The target was an Apple domain-containing protein from Sordariales.

Target sequence, possibly a single domain of the protein: MLLPTLILFFLTLAQAAPSFNFLGIRNLSPADSRRIPSPVQATPVMASSAPECTHGAPASQQGPNATAYPIDGYTKVIPLDNATVSYGVRREWEGSHYVSGPHYLGAGHLTDPYAAFKCQYTCNAEDSCRAYFIQYVSVNTEDEHAECTLYDALLQPEMLVAIANTTIGGGGYDKLCNGTTSELV

Starting minibinder sequence: MFTLEDALEFVGDVEEAQIAVRSNANVAREKGIDEATIQRYVDEFERHFAAGDDEQAARALLEFHNLVESQ

Computed backbone of the complex, before any changes:
């Protein structure tokens, strides 16, 4: 009874996790919603005093990372002091607006456009997500990786604060309003 | 521009593919694309993906992305 229970526990955890053992059963539609947007928790985009989206140039059109990967639904936000390279999100603000993450991306800071590109899809897939933040941690070591964190409010530049030199900020990314005006339409 | 290579990256992993499709559906809905149209594109992707035809699944994902980009 005890040993078989542990095995069943093991199988149960596998089913609760990423359906890995079900890759060979692609013909069966997973009835459980993960492939189809869940209609639950319609994010009430009615922010009280804070906007739910912003206007500006898409991140794919903002300087050095504009050409590698398309990020057309978000605008990049950097610290007020634009010489600041090692930065993170202010801890109290993060605690109030955290949605999910950090999500591990396995990229180093030399592949910044790719991490930010992938994270936009994670934010889009999350109904309450309005912003995401890319941070490279353990920089210049074998353990360096990108982390993506999702938030339910727009990041303001002043929420991006200097931190230890073992990290590099990959930017905040604020959701653009539908009908973004990059220039004349 | 979202390319076929980008779509192939997502299709290579079940969780990433699910995220990409859900992302496109959510963005389409925000842009006012009707649910019947969204479901058609989702179903076309799922048909190829379930069949293990990764190239056609990636092309279906790309076409869904292009729909969303076109508004």
């Amino acid at each position: 009874m005890l040993l078989p229970t542990l095995i069943l526990f093991f199988l149960t955890l596998a089913q609760a996790a990423p359906s890995f053992n079900f890759l060979g059963i692609r013909n069966l539609s997973p009835a459980d919603s993960r492939r189809i947007p869940s209609p639950v928790q319609a994010t009430p985009v009615m922010a009280s005093s804070a906007p739910e989206c912003t206007h500006g140039a898409p991140a794919s059109q903002q300087g050095p990372n504009a050409t590698a990967y398309p990020i057309d639904g978000y605008t990049k936000v950097i610290p007020l002091d634009n010489a600041t390279v090692s930065y993170g999100v202010r801890r109290e603000w993060e605690g109030s607006h955290y949605v999910s993450g950090p999500h591990y991306l396995g990229a180093g800071h030399l592949t910044d456009p790719y991490a930010a590109f992938k994270c936009q899809y994670t934010c889009n897939a999350e109904d309450s997500c309005r912003a995401y933040f890319i941070q490279y941690v353990s920089v210049n070591t074998e353990d360096e990786h990108a982390e993506c964190t999702l938030y339910d409010a727009l990041l303001q530049p002043e929420m991006l604060v200097a931190i230890a030199n073992t990290t590099i900020g990959g930017g905040g990314y604020d959701k653009l309003c539908n009908g973004t005006t990059s220039e004349l339409v | 521009m979202f390319t076929l290579e980008d779509a192939l990256e997502f299709v290579g992993d079940v969780e990433e593919a699910q995220i990409a499709v859900r992302s496109n559906a959510n963005v389409a809905r925000e842009k006012g694309i009707d649910e019947a149209t969204i479901q058609r594109y989702v179903d076309e992707f799922e048909r190829h993906f379930a069949a293990g035809d990764d190239e056609q699944a990636a092309r279906a994902l790309l076409e869904f992305h292009n729909l969303v980009e076109s508004q």

All structures and effects on binding described here are computed estimates that have not been tested by experiment.

The E16R and Q18Y mutations were predicted to severely compromise affinity relative to the starting design, the initial incumbent. In the binder's second helix, Glu16 had formed a salt bridge with target Lys118, while Gln18 had no steady contact. The variant could not be placed reliably on the target. Arginine facing lysine would turn attraction into repulsion, a plausible cause, although the tyrosine may have contributed.

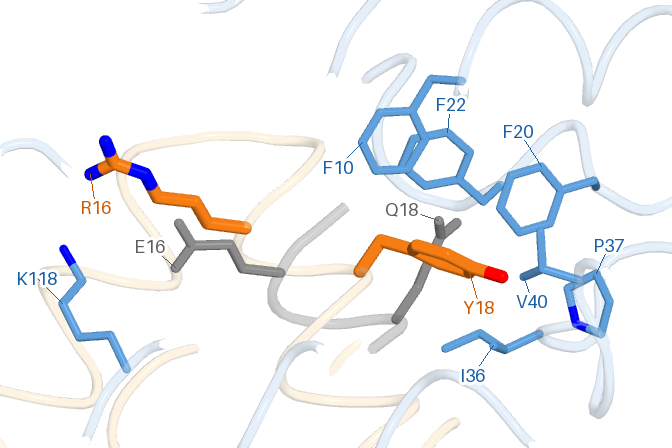
E16R and Q18Y with target residues including Lys118, Phe20 and Phe22, with old side chains in gray, new ones in orange and target residues in blue. Only one of the repeated predictions is pictured each time, with dashes for its possible hydrogen bonds; the text counts only contacts that most of the models share.

Q18R in the binder's second helix, together with D34S in a loop, favored binding in the prediction. Neither position touched the target steadily before or after. The binder shifted, however, and its Arg22 gained a salt bridge with Asp127 in a target loop. The benefit may therefore have been indirect, and could not be assigned to either mutation. This variant became the incumbent.

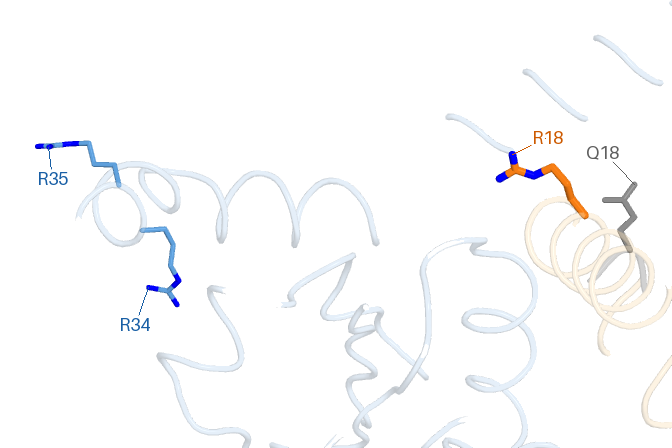
Q18R with target Arg34 and Arg35.

The complex bearing I19R and S23H was likely much looser than the incumbent's. Binder Ile19 and Ser23, a turn apart on the second helix, had both packed against target Tyr121, and the serine also hydrogen-bonded to target Asn124. No dependable binding arrangement emerged. A charge in place of a hydrophobic contact, or a ring in the space of a small serine, could each have disrupted this patch.

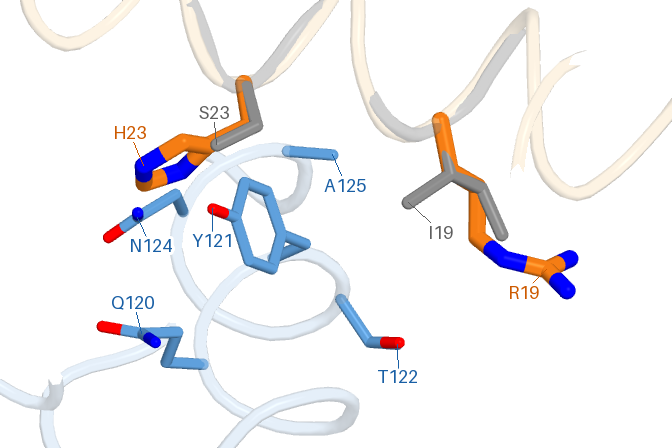
I19R and S23H overlaid on the earlier design's pose, with target Tyr121, Asn124 and Ala125.

For the D6V and H65E variant, the predicted verdict was an improved binder. In the binder's first helix, Val6 lay against target Phe117 as Asp6 had, but offered a nonpolar surface that should suit an aromatic ring better. In the fourth helix, His65 had only grazed target Tyr121, whereas Glu65 hydrogen-bonded to it in a shifted pose. Either change could have helped, and both were carried into the new incumbent.

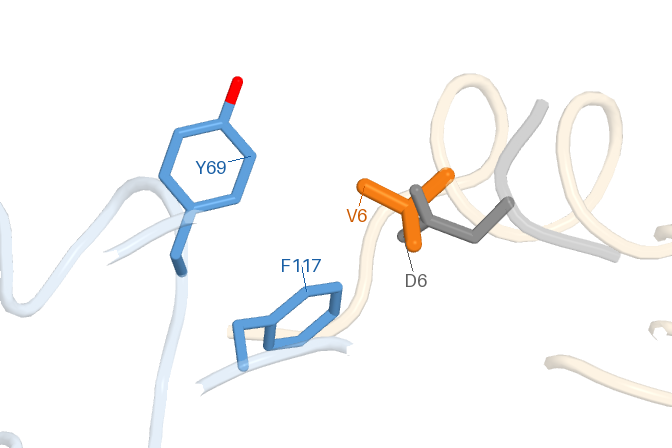
D6V with target Tyr69 and Phe117.

E16Y with S23L probably impaired binding severely. The mutations removed the binder's carboxylate opposite target Lys118 and its hydroxyl opposite target Asn124, and the model found no convincing pose. Leucine might have seemed a good neighbor for target Tyr121, but it could not reproduce the serine's hydrogen bond and needed more room.

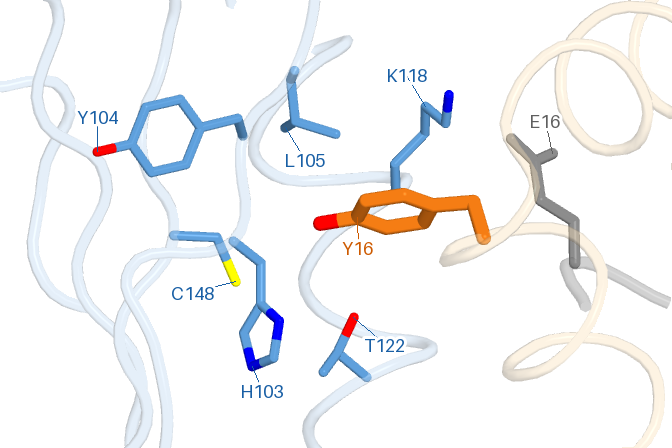
E16Y with target residues including Tyr104, Lys118 and Thr122.

The N26R and V27W mutations were expected to compromise affinity greatly. On the binder's second helix, Asn26 had hydrogen-bonded to the backbone of target Asn124 and to target Asp127, while Val27 rested against Asn124. The variant's placement was uncertain. Although arginine could in principle pair with aspartate, both replacements were much larger and may not have fitted around the end of the target helix.

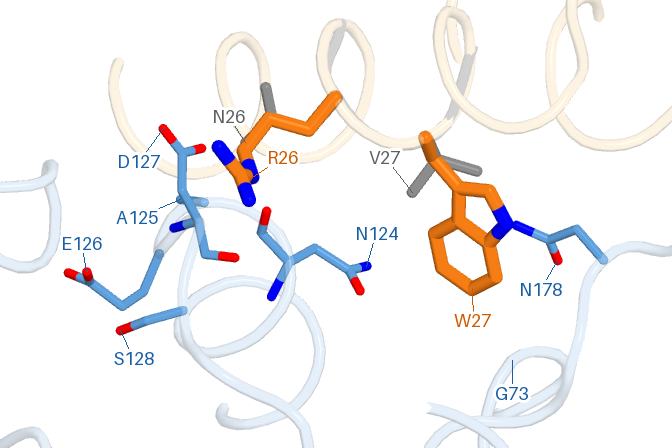
N26R and V27W overlaid on the earlier design's pose, with target Asn124, Ala125, Glu126 and Asp127.

S23D and E69A within the binding region strongly disfavored predicted binding. Glu69, in the binder's fourth helix, had sat near the like charge of target Asp72, so alanine looked like a way to relieve repulsion. Yet no reliable pose remained. Burying a charge where binder Ser23 met target Tyr121 and Asn124 was the likelier problem, though any benefit of E69A alone stayed unknown.

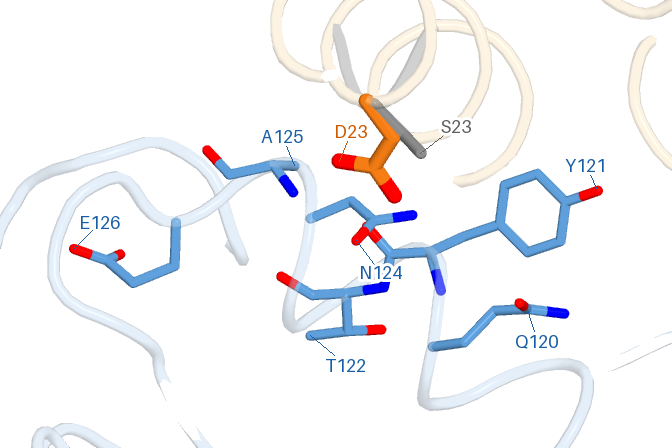
S23D overlaid on the earlier design's pose, with target Tyr121, Asn124 and Glu126.

With F2Q and E16K, the complex was likely far looser than with the incumbent. Phe2, in the binder's N-terminal loop, had packed against target Phe117 and Tyr121. The variant adopted a different pose, in which Gln2 merely brushed target Pro70 and binder Lys16 stood near the like charge of target Lys118. Hydrophobic packing and a salt bridge were lost together, and both losses probably mattered.

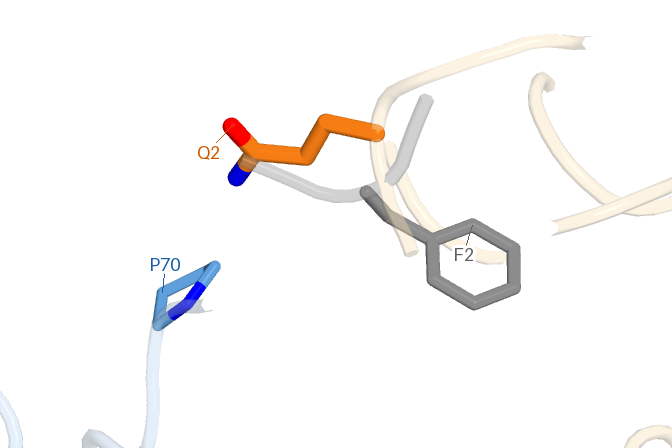
F2Q with target Pro70, showing the old binder overlaid on the new pose.

The F2W and E15T variant was judged a weaker binder in the prediction. Binder Trp2 packed against and hydrogen-bonded to target Tyr121, but gave up the contact Phe2 had with target Phe117. As the pose shifted, binder Glu65 also lost its hydrogen bond to Tyr121. Binder position 15, in the second helix, had no steady contact either way, suggesting that the larger ring cost more than its new bond returned.

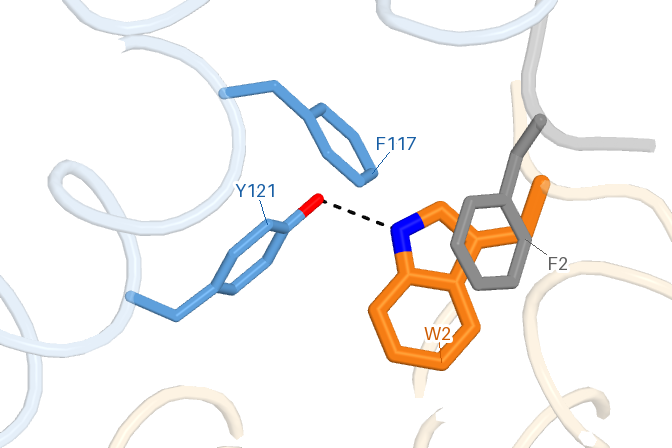
F2W with target Phe117 and Tyr121.

F10V with R22K probably impaired binding. Phe10, in the binder's first helix, had spanned target Phe117, Lys118 and Tyr121, whereas valine scarcely reached Tyr121. Binder Lys22 still packed on target Ala125, but lacked the arginine's hydrogen bond to that residue's backbone and its salt bridge with target Asp127. Keeping the charge apparently did not replace the guanidinium group's reach. In the shifted pose, binder Val6 gained packing on target Tyr69, evidently too little to compensate.

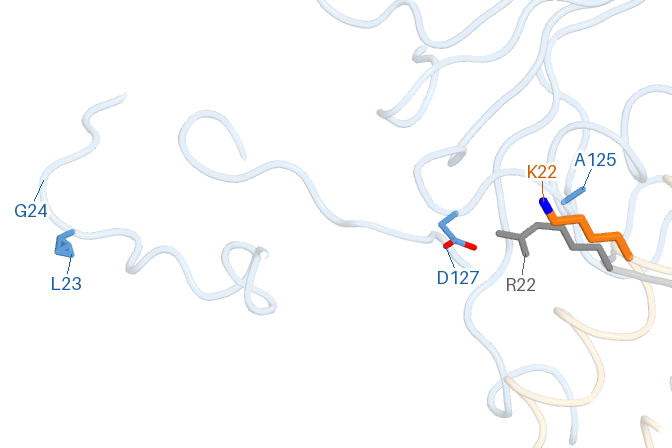
R22K with target residues including Ala125 and Asp127.

The R22M and S23H mutations sharply compromised predicted affinity. Methionine kept a long side chain at binder position 22, but could not supply arginine's polar links to target Ala125 and Asp127. Histidine again put bulk where binder Ser23 had nestled against target Tyr121 and Asn124. The model could not settle on a pose, consistent with this stretch of the second helix needing a close polar fit.

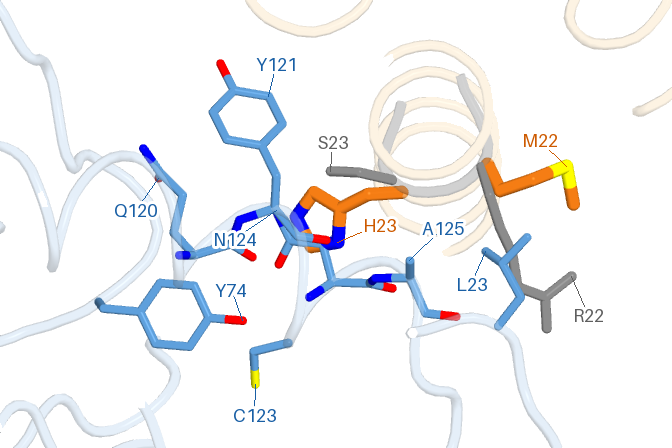
R22M and S23H overlaid on the earlier design's pose, with target residues including Tyr121, Asn124 and Ala125.

E9A and E30D within the binding region were computed to disfavor binding heavily. In the binder's first helix, Glu9 had hydrogen-bonded to target Tyr114 and paired with target Lys118. In the second, Glu30 had formed a salt bridge with Lys175 on a target strand. No trustworthy pose resulted. Alanine removed the carboxylate at position 9, and the shorter aspartate may have left the one at position 30 out of reach.

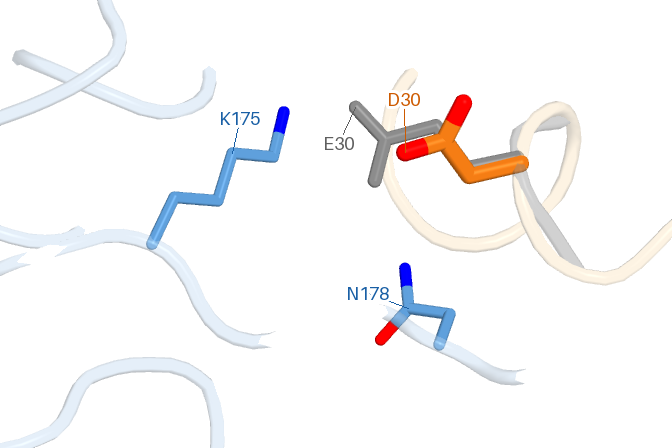
E30D overlaid on the earlier design's pose, with target Lys175 and Asn178.

The complex carrying E9R and E65D was likely looser than the incumbent's. Binder Arg9 hydrogen-bonded to target Tyr69 and packed on target Tyr114, replacing the glutamate's polar links to Tyr114 and target Lys118. The pose shifted, and binder Glu16 gained packing against Lys118. Since binder Asp65 kept the hydrogen bond to target Tyr121, the charge reversal at position 9 was the more plausible culprit.

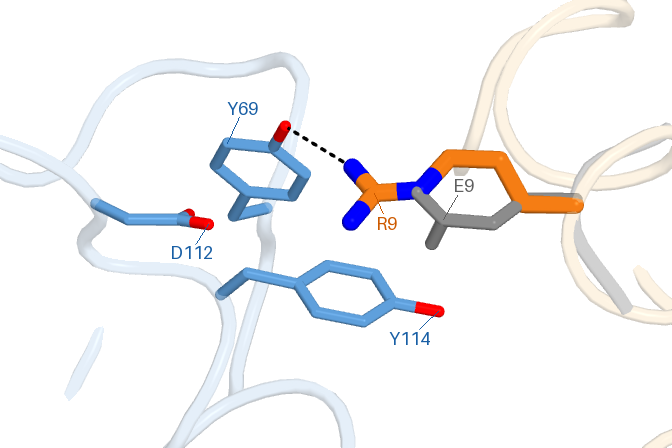
E9R with target Tyr69, Asp112 and Tyr114, showing the old binder overlaid on the new pose.

For E15D with N26T, the computed verdict was a badly impaired binder. Binder position 15 still had no steady contact. The binder took up a different pose, with its Thr26 against target Tyr104 and the asparagine's hydrogen bonds to target Asn124 and Asp127 gone. A short, branched threonine probably could not imitate the amide, which may have helped hold the helix in register.

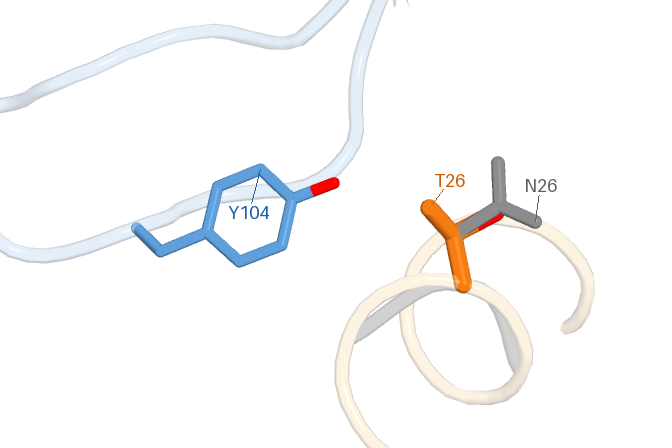
N26T with target Tyr104, showing the old binder overlaid on the new pose.

F10I with A20L probably weakened binding a great deal. Binder Ile10 retained packing on target Phe117 but lost target Lys118 and Tyr121. In the binder's second helix, Leu20 packed on Tyr121, which Ala20 had hardly reached. The pose shifted, and although binder Glu16 gained packing on Lys118, binder Phe2 and Glu65 lost their hold on Tyr121, and binder Glu9 its hydrogen bond to target Tyr114. Moving bulk from one helix to the other seemed to unsettle the surrounding contacts.

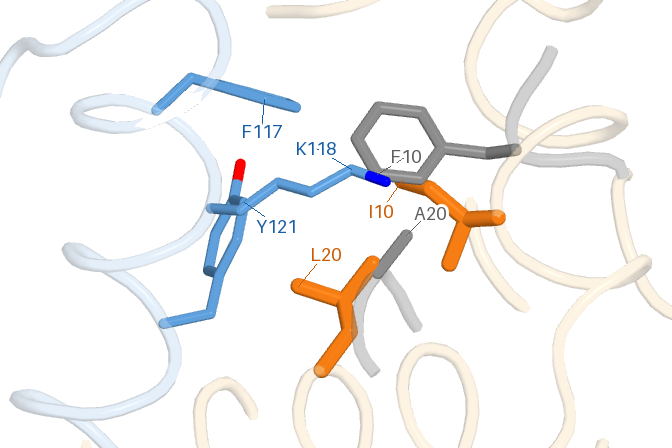
F10I and A20L with target Phe117, Lys118 and Tyr121.

The R18D and N26D mutations were predicted to compromise affinity severely. Binder Arg18 had no steady contact, but Asn26 had bonded to the target's Asn124 backbone and Asp127. The variant had no reliable placement. Aspartate resembles asparagine in shape, yet lacks its hydrogen-bond donor and would be expected to repel Asp127. The charge reversal at binder position 18 might have added to the damage.

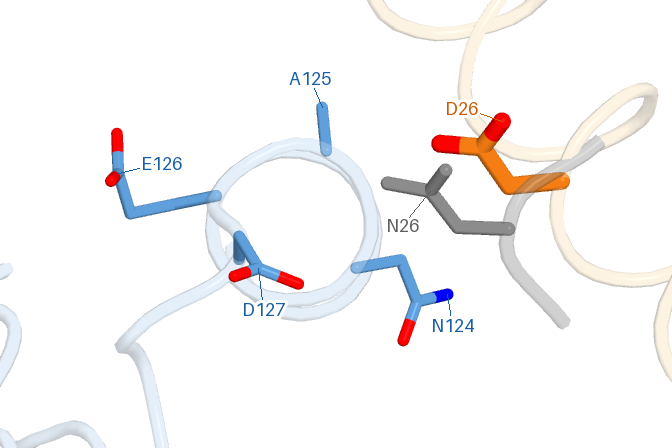
N26D with target Asn124, Ala125, Glu126 and Asp127.

F10I and E65N within the binding region disfavored binding in the model. Binder Ile10 made no steady contact where phenylalanine had covered target Phe117, Lys118 and Tyr121, and binder Asn65 only skimmed the Tyr121 that glutamate had hydrogen-bonded. In the shifted pose, binder Phe2 also left Tyr121. As with the earlier replacements at position 10, a branched aliphatic side chain appeared unable to stand in for the broad ring.

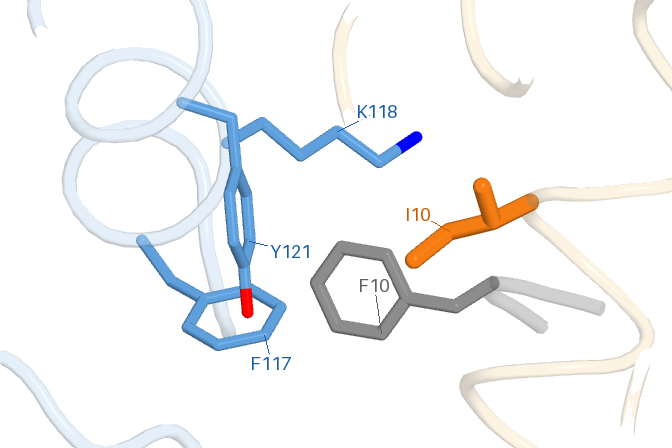
F10I with target Phe117, Lys118 and Tyr121.

The complex bearing F2I and D13T was likely much tighter than the incumbent's. With a shift in pose, binder Ile2 kept the contact with target Phe117 and exchanged target Tyr121 for Pro70, in a target loop. A compact hydrophobic side chain may have suited that spot better than an aromatic or polar one. Binder position 13, in a loop, had no steady contact before or after, but an indirect contribution from threonine could not be excluded. Both mutations were kept.

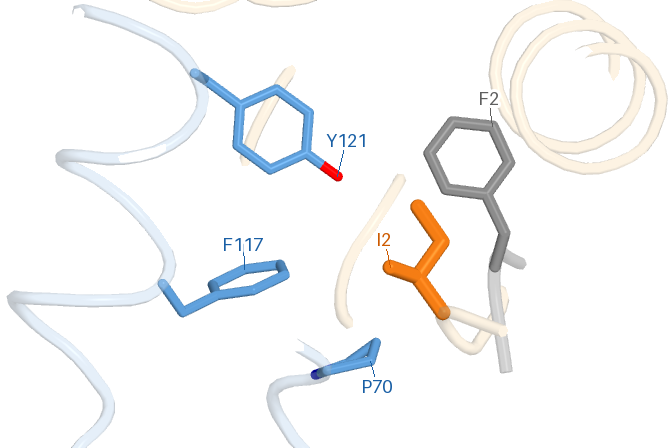
F2I with target Pro70, Phe117 and Tyr121.

That variant was the best overall, carrying F2I, D6V, D13T, Q18R, D34S and H65E. Its interface was modeled with confidence, and it was predicted to bind far better than the starting design.

Final sequence: MITLEVALEFVGTVEEARIAVRSNANVAREKGISEATIQRYVDEFERHFAAGDDEQAARALLEFENLVESQ

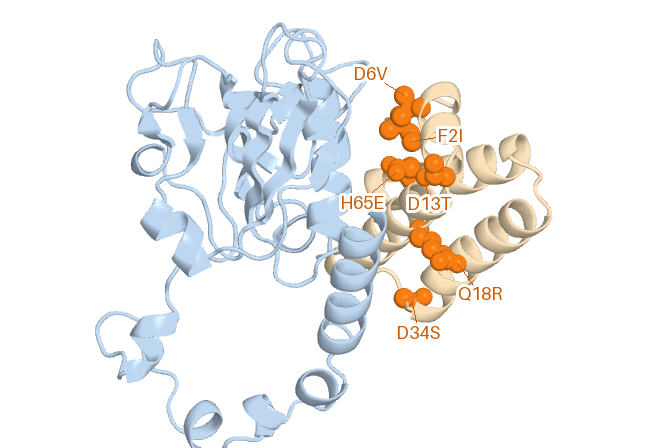
The whole final complex, with the target in pale blue, the binder in pale orange and side chains that differ from the start as orange spheres.

Because mutations came in pairs, the preferences at single positions remained inferences. The predictions favored hydrophobic cover for the target helix around Phe117 and Tyr121: compact nonpolar side chains at binder positions 2 and 6, phenylalanine at 10 and isoleucine at 19. They also favored binder glutamates at 9 for target Tyr114, at 16 for target Lys118, at 30 for target Lys175 and at 65 for the target Tyr121 hydroxyl. Near the end of the target helix, at Asn124, Ala125 and Asp127, the preferred binder residues were Arg22, a small Ser23, the amide of Asn26 and a modest Val27.

The predictions argued against positive charge opposite target Lys118, smaller aliphatic residues at binder position 10, bulk or charge at 23, and loss of the hydrogen-bonding groups at 22 and 26. Binder Glu69 still lay near target Asp72, an unresolved like-charge pairing. Above all, the models favored preserving the second helix's polar contacts while refining the hydrophobic packing near the binder's N-terminus.